# Nanobody variants against a DUF2795 domain-containing protein

The target was a DUF2795 domain-containing protein from the Patescibacteria group.

Target sequence: MDEMNMPKQKAAMVAHMDHVDYPASKQNLVEACNKMSGISDEDKKWFMENLPEGSYDNADDVKTALSM

Starting nanobody, numbered sequentially along the chain: EVQVVESGGGLVQPGGSLRLSCAASGFSSSSRIGAMAWYRQAPGNQHERVAIINSRGNTNYRDSVKGRFTISRDNAKNTGYLQMNSLKSEDTAVYYCATLIVSYDGGRRFRLYWGQGTQVTVSS

In silico complex, binder last:
């Protein structure tokens, strides 16, 4: 995710997506997000609600899709 | 094969204007453009996103270009545009179009495709 338009806590969550094994489904990405320590339930819900259903080949695709 | 091609870069004096175009092609009729974004990179710097437009037409801009740059898209032509007004020397960079394609190939898939860039130079 380009950090231009993302709050700091959401940026840390999105940066964690660099560590996911790709290709990854939305379910894989949500599971990875839910396992993060220090991330509020509100931010986890934001991720689930804003990431479109489907599969992603890398973290940049995820970050861009969250700006959709 | 998906292709993303930028055009419209060039040399312009401070205060001038340029309009960049981004043409996306080579994806199936069942695929669609989910978002188009413009990035720029000056020598020695990281890529930075300048503007993005989604399929609903909602836009977001980097603060340093807000009010000077306008992103738009023509869905019928699969083409996006960046109108750059009131250009400053700080806007000198290679500008890249990034196009997020939503395809249906064994399920819904999101993939970002990049052009090769177009040089914008703002100099007296």
């Amino acid at each position: 995710m380009d950090e231009m338009n993302m709050p700091k806590q959401k940026a840390a969550m999105v940066a964690h997506m660099d560590h996911v094994d790709y290709p990854a489904s939305k379910q894989n990405l949500v599971e990875a997000c839910n396992k993060m320590s220090g991330i509020s339930d509100e931010d986890k819900k934001w991720f689930m609600e804003n990431l479109p259903e489907g599969s992603y080949d890398n973290a940049d695709d995820v970050k861009t899709a969250l700006s959709m | 094969e998906v292709q993303v091609v930028e055009s419209g870069g060039g040399l312009v004096q401070p205060g001038g204007s340029l309009r960049l175009s981004c043409a996306a092609s080579g994806f199936s009729s069942s695929s669609r453009i989910g978002a188009m974004a413009w990035y720029r990179q000056a020598p020695g710097n990281q890529h930075e996103r300048v503007a993005i437009i989604n399929s609903r037409g909602n836009t977001n801009y980097r603060d340093s270009v807000k009010g000077r740059f306008t992103i738009s898209r023509d869905n019928a032509k699969n083409t996006g545009y960046l109108q750059m007004n009131s250009l400053k020397s700080e806007d000198t960079a290679v500008y890249y179009c990034a196009t997020l394609i939503v395809s249906y190939d064994g399920g819904r898939r999101f993939r970002l495709y990049w052009g090769q860039g177009t040089q914008v130079t703002v100099s007296s």

All structures and outcomes here were predicted by a model rather than measured.

## 1. Gly34Tyr and Arg108Glu

The binder's Gly34, in CDR1, only grazed target Met68, while Arg108, in CDR3, hydrogen-bonded to the backbones of target Glu53 and Ser55. With both mutated, computed binding went up, making this the best design so far.

Tyr34 rested against target Pro52 and Ala65, and Glu108 kept only the backbone bond to Ser55. Binder Ile52 and Leu100 gained contacts with target Ser67 and Asp61 respectively, while Leu100 and Phe110 left target Met68. The ring plausibly filled space that glycine had left empty, though neither mutation was tested alone.

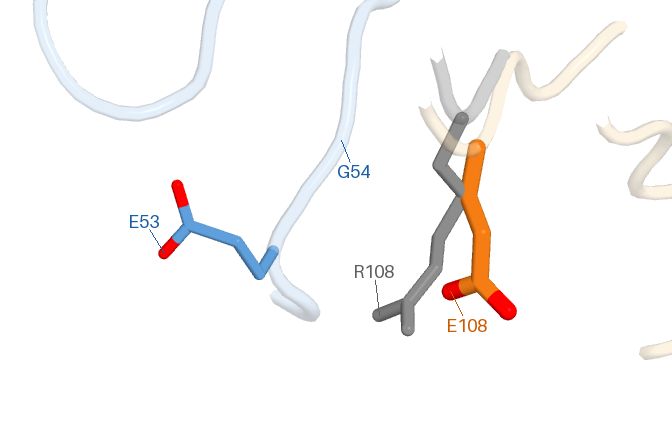
Arg108Glu near target Glu53 and Gly54, with the old side chain gray, the new one orange and target residues blue. Only one of the repeated predictions is pictured each time, with dashes for its possible hydrogen bonds; a bond that most other predictions lack is treated as absent in the text.

## 2. Leu112Lys

Leu112, in CDR3, lay against target Thr64 and hydrogen-bonded through its backbone to Asp61. The lysine variant scored above variant 1 and was carried forward. Lys112 kept both contacts and added a salt bridge to target Asp60 and a hydrogen bond to Thr64. Its long, positively charged side chain probably suited this acidic stretch of helix.

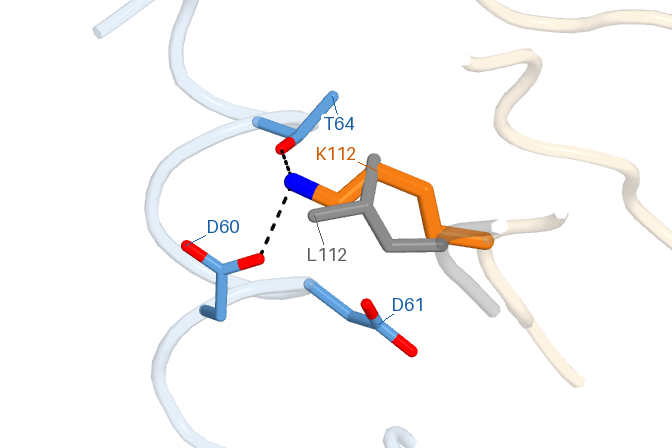
Leu112Lys with target Asp60, Asp61 and Thr64.

## 3. Tyr34Lys and Asn60Ser

Binder Tyr34 covered target Pro52 and Ala65, while Asn60, in CDR2, touched target Asn5 and hydrogen-bonded to the backbones of Met4 and Ser67. Computed binding fell sharply. The nanobody took a different pose, with Lys34 against target Thr64 and Ala65 and Ser60 lacking a steady partner. Losing either the ring or the hydrogen bonds could have been responsible.

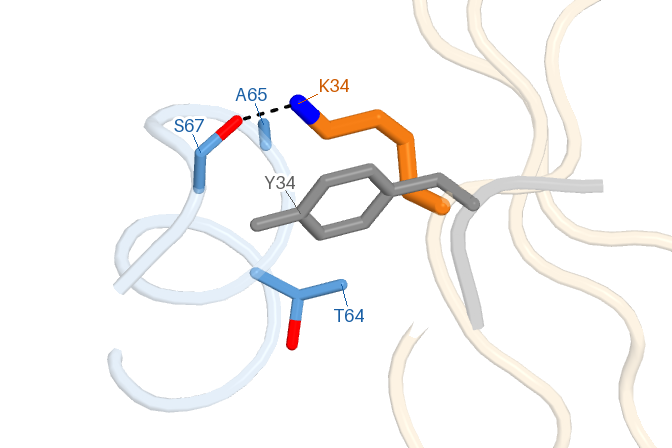
Tyr34Lys with target Thr64, Ala65 and Ser67, the old binder laid onto the new pose.

## 4. Arg111Leu

Arg111, in CDR3, formed a salt bridge with target Asp57. Leucine scored far below the best design so far, and no reliable pose emerged. Since leucine cannot pair with a carboxylate, this single mutation suggested that the positive charge mattered.

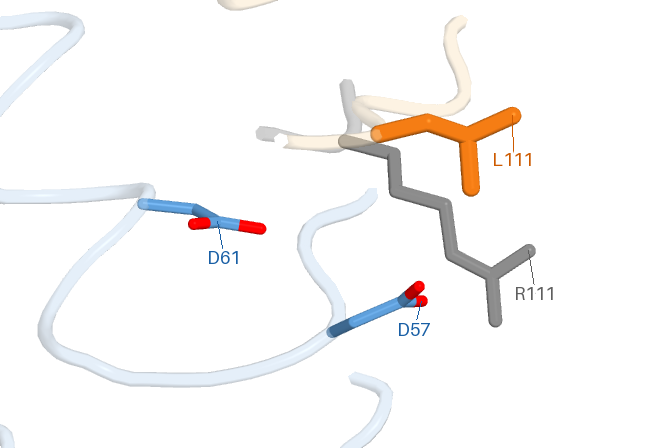
Arg111Leu with target Asp57 and Asp61, overlaid on the earlier design's pose.

## 5. Leu100Lys and Phe110Lys

In CDR3, Leu100 sat against target Asp61, Thr64 and Ala65, while Phe110 lay on target Pro52, Gly54 and Tyr56 and paired backbones with Ser55. Two lysines sent computed binding far down and left the pose uncertain. Charges were probably hard to accommodate at these packing sites, despite the acidic residues nearby.

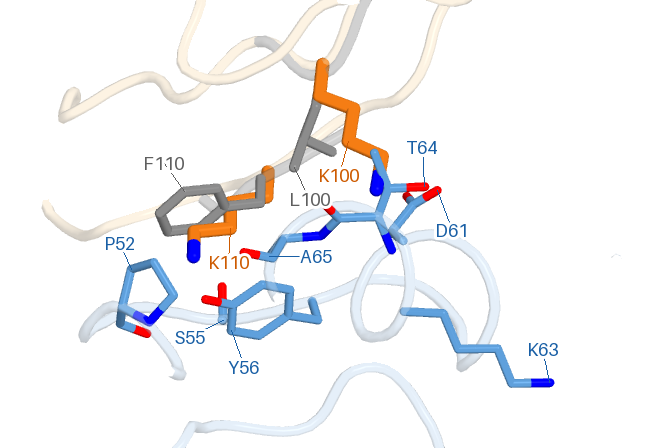
Leu100Lys and Phe110Lys with target Pro52, Tyr56, Asp61, Thor64 and Ala65, overlaid on the earlier design's pose.

## 6. Phe110Arg

Here only binder Phe110 changed, the ring lying across target Pro52, Gly54 and Tyr56. The variant scored far below variant 2 and could not be placed with confidence. One mutation thus sufficed for a large loss, probably because arginine could not reproduce the nonpolar ring's fit against proline and tyrosine.

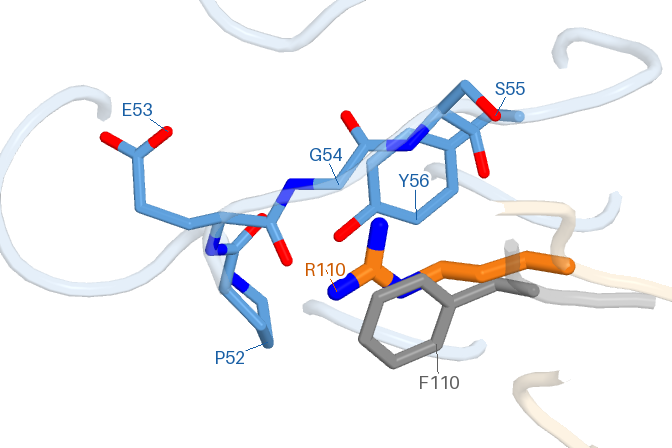
Phe110Arg with target Pro52 through Tyr56, overlaid on the earlier design's pose.

## 7. Leu100Tyr and Arg109Lys

Binder Leu100 met the target helix at Asp61, Thr64 and Ala65, and Arg109, in CDR3, formed a salt bridge with target Asp57. Computed binding dropped steeply, with no dependable pose. Lysine preserved the charge, so crowding by tyrosine seemed the likelier cause, but the two effects were not separated.

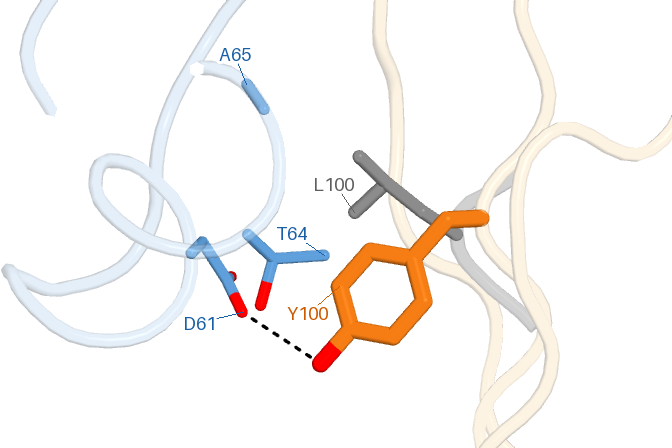
Leu100Tyr with target Asp61, Thr64 and Ala65.

## 8. Phe110His

Histidine replaced the binder's phenyl ring beside target Pro52, Gly54 and Tyr56. Computed binding went down, though less than with arginine. His110 retained the packing and the backbone bond to target Ser55, and added hydrogen bonds to Tyr56 and the Glu53 backbone. Those bonds apparently did not repay the cost of burying a smaller, more polar ring.

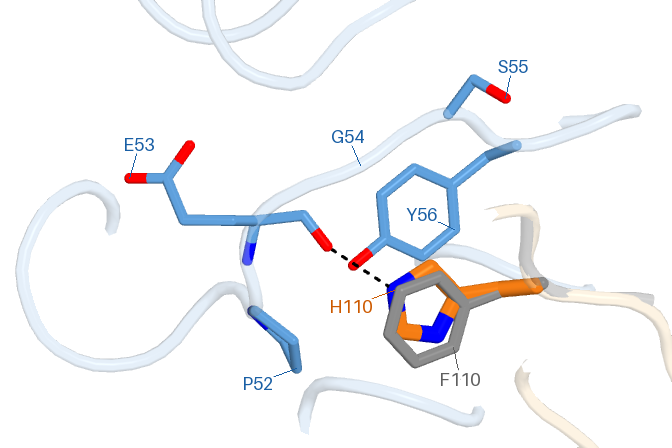
Phe110His with target Pro52 through Tyr56.

## 9. Tyr34Ala and Lys112Leu

Binder Tyr34 touched target Pro52 and Ala65, and Lys112 engaged target Asp60, Asp61 and Thr64. The pair of mutations scored far below the best design so far. Ala34 met target Met68 instead, other contacts rearranged around that residue, and Leu112 lacked the salt bridge and the Thr64 hydrogen bond. The drop exceeded the gain in variant 2, suggesting that losing the ring also mattered.

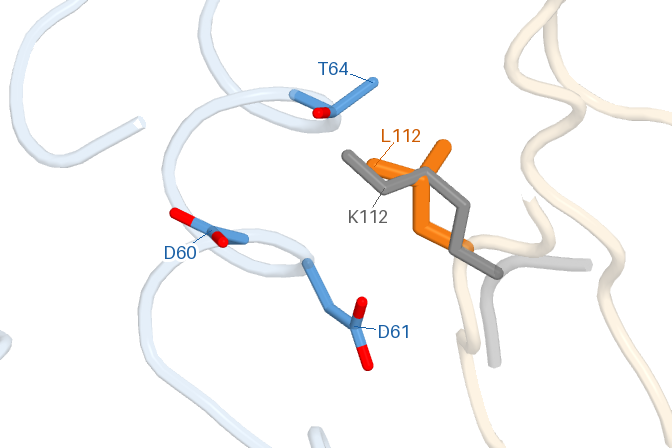
Lys112Leu with target Asp60, Asp61 and Thr64.

## 10. Glu108Pro and Arg111Lys

Binder Glu108 made only a backbone hydrogen bond to target Ser55, and Arg111 paired with target Asp57. Computed binding rose over variant 2, and this became the best design so far.

Pro108 kept the backbone bond and also nestled against target Glu53 and Gly54, while Lys111 preserved the salt bridge. Proline may have helped by adding packing, stiffening the loop or removing a negative charge near Glu53, although its share was not isolated.

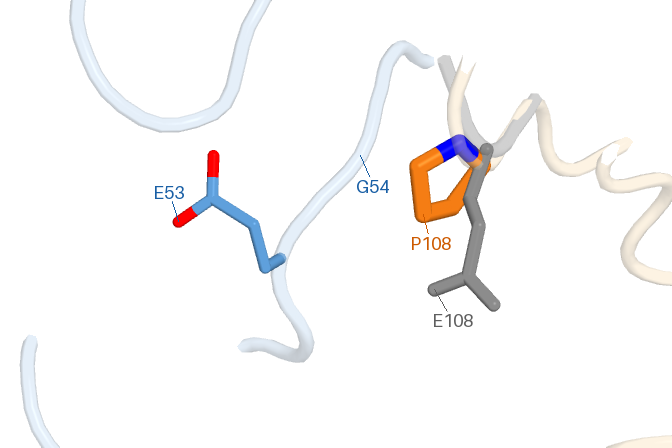
Glu108Pro with target Glu53 and Gly54.

## 11. Lys112Asp

Binder Lys112 held a salt bridge to target Asp60 and hydrogen bonds to Asp61 and Thr64. Reversing its charge drove computed binding far down, and the pose was unresolved. The target's two aspartates probably repelled a third, which fitted the order at this position: positive lysine, then neutral leucine, then negative aspartate.

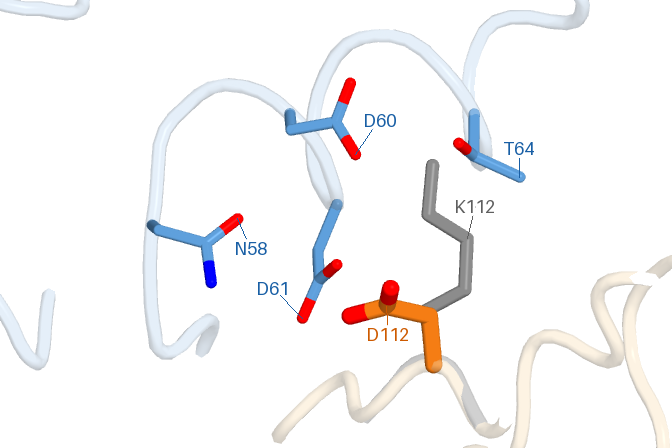
Lys112Asp with target Asn58, Asp60, Asp61 and Thr64, overlaid on the earlier design's pose.

## 12. Tyr34Gly and Arg109Glu

Binder Tyr34 leaned on target Pro52 and Ala65, and Arg109 paired with target Asp57. This variant scored far below variant 10. In its changed pose, Gly34 just brushed target Met68 and Glu109 lay against target Glu53. Lost ring packing and repulsion from Asp57 were both plausible causes.

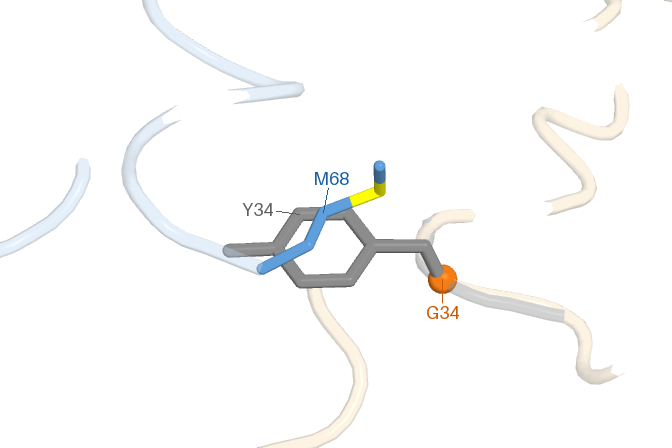
Tyr34Gly with target Met68, the old binder laid onto the new pose.

## 13. Leu100Gln and Phe110Ile

Binder Leu100 contacted target Asp61, Thr64 and Ala65, and Phe110 covered target Pro52, Gly54 and Tyr56. A large fall in computed binding followed. Yet Gln100 stayed on the helix, hydrogen-bonding to the backbones of Asp61 and Ala65, and Ile110 kept all of phenylalanine's partners. The contacts alone did not explain the loss.

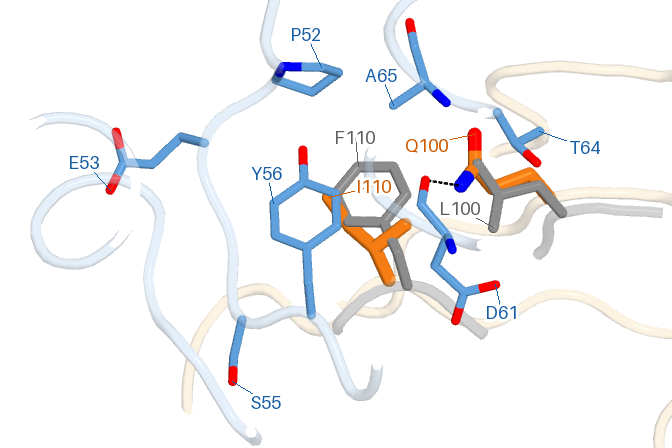
Leu100Gln and Phe110Ile with target Pro52, Tyr56, Asp61, Thr64 and Ala65.

## 14. Tyr34Glu and Leu100Phe

The binder's Tyr34 and Leu100 both touched target Ala65, with the former also reaching Pro52 and the latter Asp61 and Thr64. Computed binding went down heavily, and no trustworthy pose remained. A carboxylate may have been ill suited to the nonpolar patch, or phenylalanine too bulky against the helix.

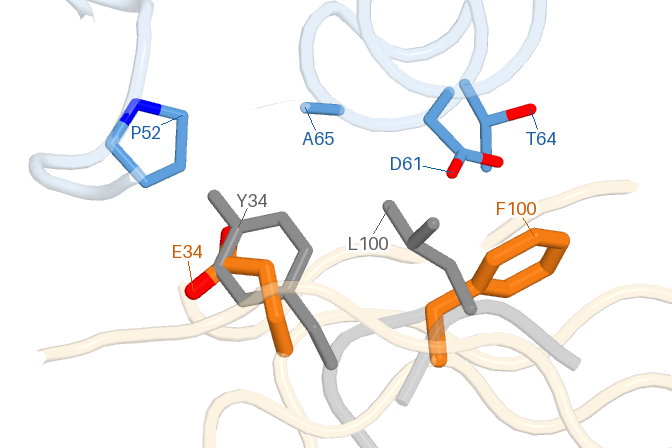
Tyr34Glu and Leu100Phe with target Pro52, Asp61, Thr64 and Ala65.

## 15. Arg109Asn and Phe110Ile

Binder Arg109 bridged to target Asp57, next to Phe110 on target Pro52, Gly54 and Tyr56. Mutating both left the variant scoring far below the best design so far. Asn109 merely skimmed target Ser55, and Ile110 no longer reached Pro52. The missing salt bridge, the reduced packing or both probably accounted for it.

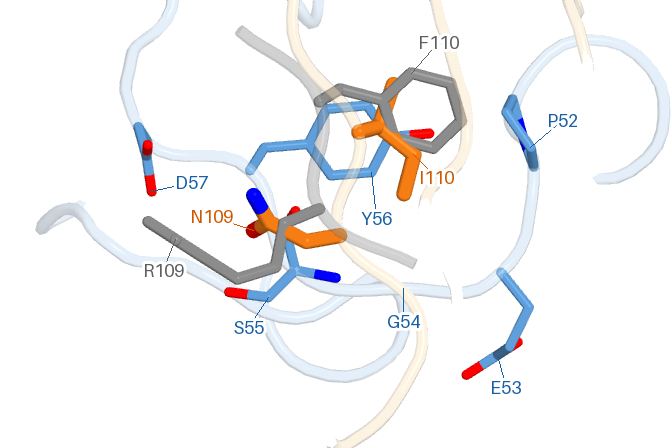
Arg109Asn and Phe110Ile with target Pro52 through Asp57.

## 16. Tyr34Gly and Lys112Leu

Binder Tyr34 lay over target Pro52 and Ala65, while Lys112 bonded to target Asp60, Asp61 and Thr64. Computed binding declined steeply. Gly34 hardly reached target Met68, and Leu112 touched Asp60 and Thr64 with no salt bridge. The pose shifted, bringing binder Asn54 and Arg56 onto target Met68, but these new contacts apparently could not compensate.

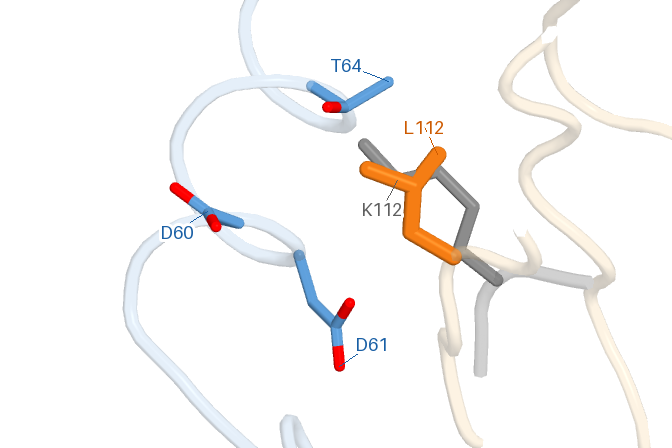
Lys112Leu beside target Asp60, Asp61 and Thr64.

## 17. Tyr34Ser and Lys112Leu

Serine replaced the binder's ring at target Pro52 and Ala65, and leucine the lysine paired with target Asp60. The result scored far below variant 10. Ser34 found no lasting contact, while Leu112 kept only the backbone bond to target Asp61 and packing against Thr64. A small hydroxyl side chain seemed no substitute for tyrosine, though the lost charge probably contributed too.

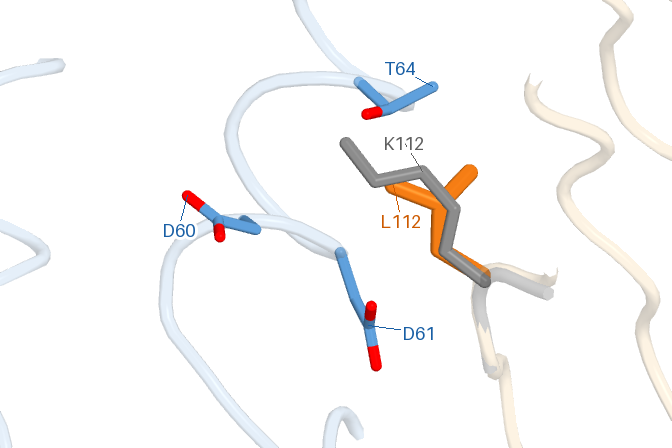
Lys112Leu shown with target Asp60, Asp61 and Thr64.

## 18. Tyr34Gly and Pro108Arg

Binder Tyr34 sat on target Pro52 and Ala65, and Pro108 on target Glu53 and Gly54 with a backbone bond to Ser55. Computed binding went far down. The nanobody docked differently, with Gly34 scarcely meeting target Met68, and Arg108 touching target Pro52 and bonding to the backbones of Asn50 and Glu53. The tyrosine, the proline or both may have been holding the earlier pose.

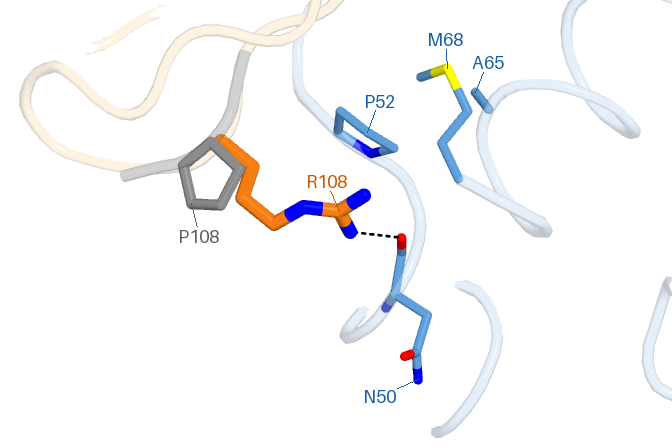
Pro108Arg with target Asn50, Pro52, Ala65 and Met68, the old binder laid onto the new pose.

## 19. Leu100Ile and Phe110Tyr

Binder Leu100 fitted against target Asp61, Thr64 and Ala65, and Phe110 against target Pro52, Gly54 and Tyr56. The variant scored far below the best design so far and gave no reliable pose. Both mutations were conservative, so at least one site appeared sensitive to fine detail, whether a moved branch point or an added hydroxyl.

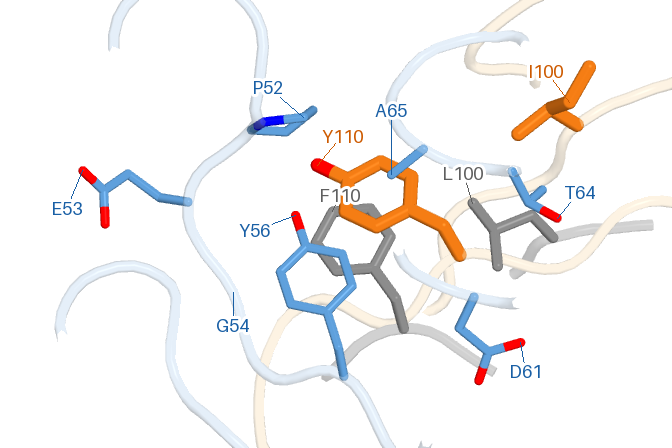
Leu100Ile and Phe110Tyr with target Pro52, Gly54, Tyr56, Asp61, Thr64 and Ala65.

## The final design

Variant 10 was the best overall and scored far above the start, with a confidently predicted interface. It carried Gly34Tyr, Arg108Pro (by way of glutamate), Arg111Lys and Leu112Lys.

Final sequence: EVQVVESGGGLVQPGGSLRLSCAASGFSSSSRIYAMAWYRQAPGNQHERVAIINSRGNTNYRDSVKGRFTISRDNAKNTGYLQMNSLKSEDTAVYYCATLIVSYDGGPRFKKYWGQGTQVTVSS

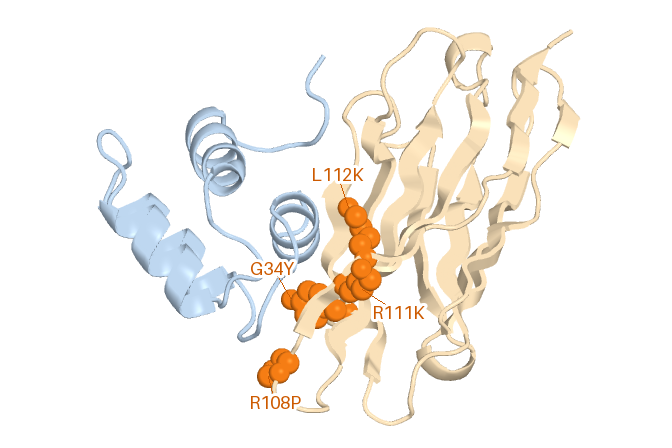
The final complex, with the target pale blue, the binder pale orange and side chains that differ from the start as orange spheres.

## What this target wants from a binder

The predictions favored a CDR3 that combined close nonpolar packing with positive charge. Binder Phe110 covered target Pro52, Gly54 and Tyr56, and both single replacements lowered computed binding. Binder Lys112 paired with target Asp60, and either arginine or lysine at 111 paired with target Asp57.

Other preferences rested on paired mutations and were less certain: leucine at binder position 100 against the target helix, tyrosine at 34 over target Pro52 and Ala65, proline at 108 beside target Glu53 and Gly54, and arginine at 109 toward target Asp57. Backbone bonds from binder positions 108 and 110 to target Ser55 completed the modelled interface, along with binder Arg49, Ile52, Asn60 and Arg62 near the target's two ends.

The predictions disfavored removing or reversing the charges facing the aspartates, as well as variants with small or charged residues at binder position 34 or altered shape or polarity at 100 and 110. Extra hydrogen bonds at those last two sites did not preserve computed binding.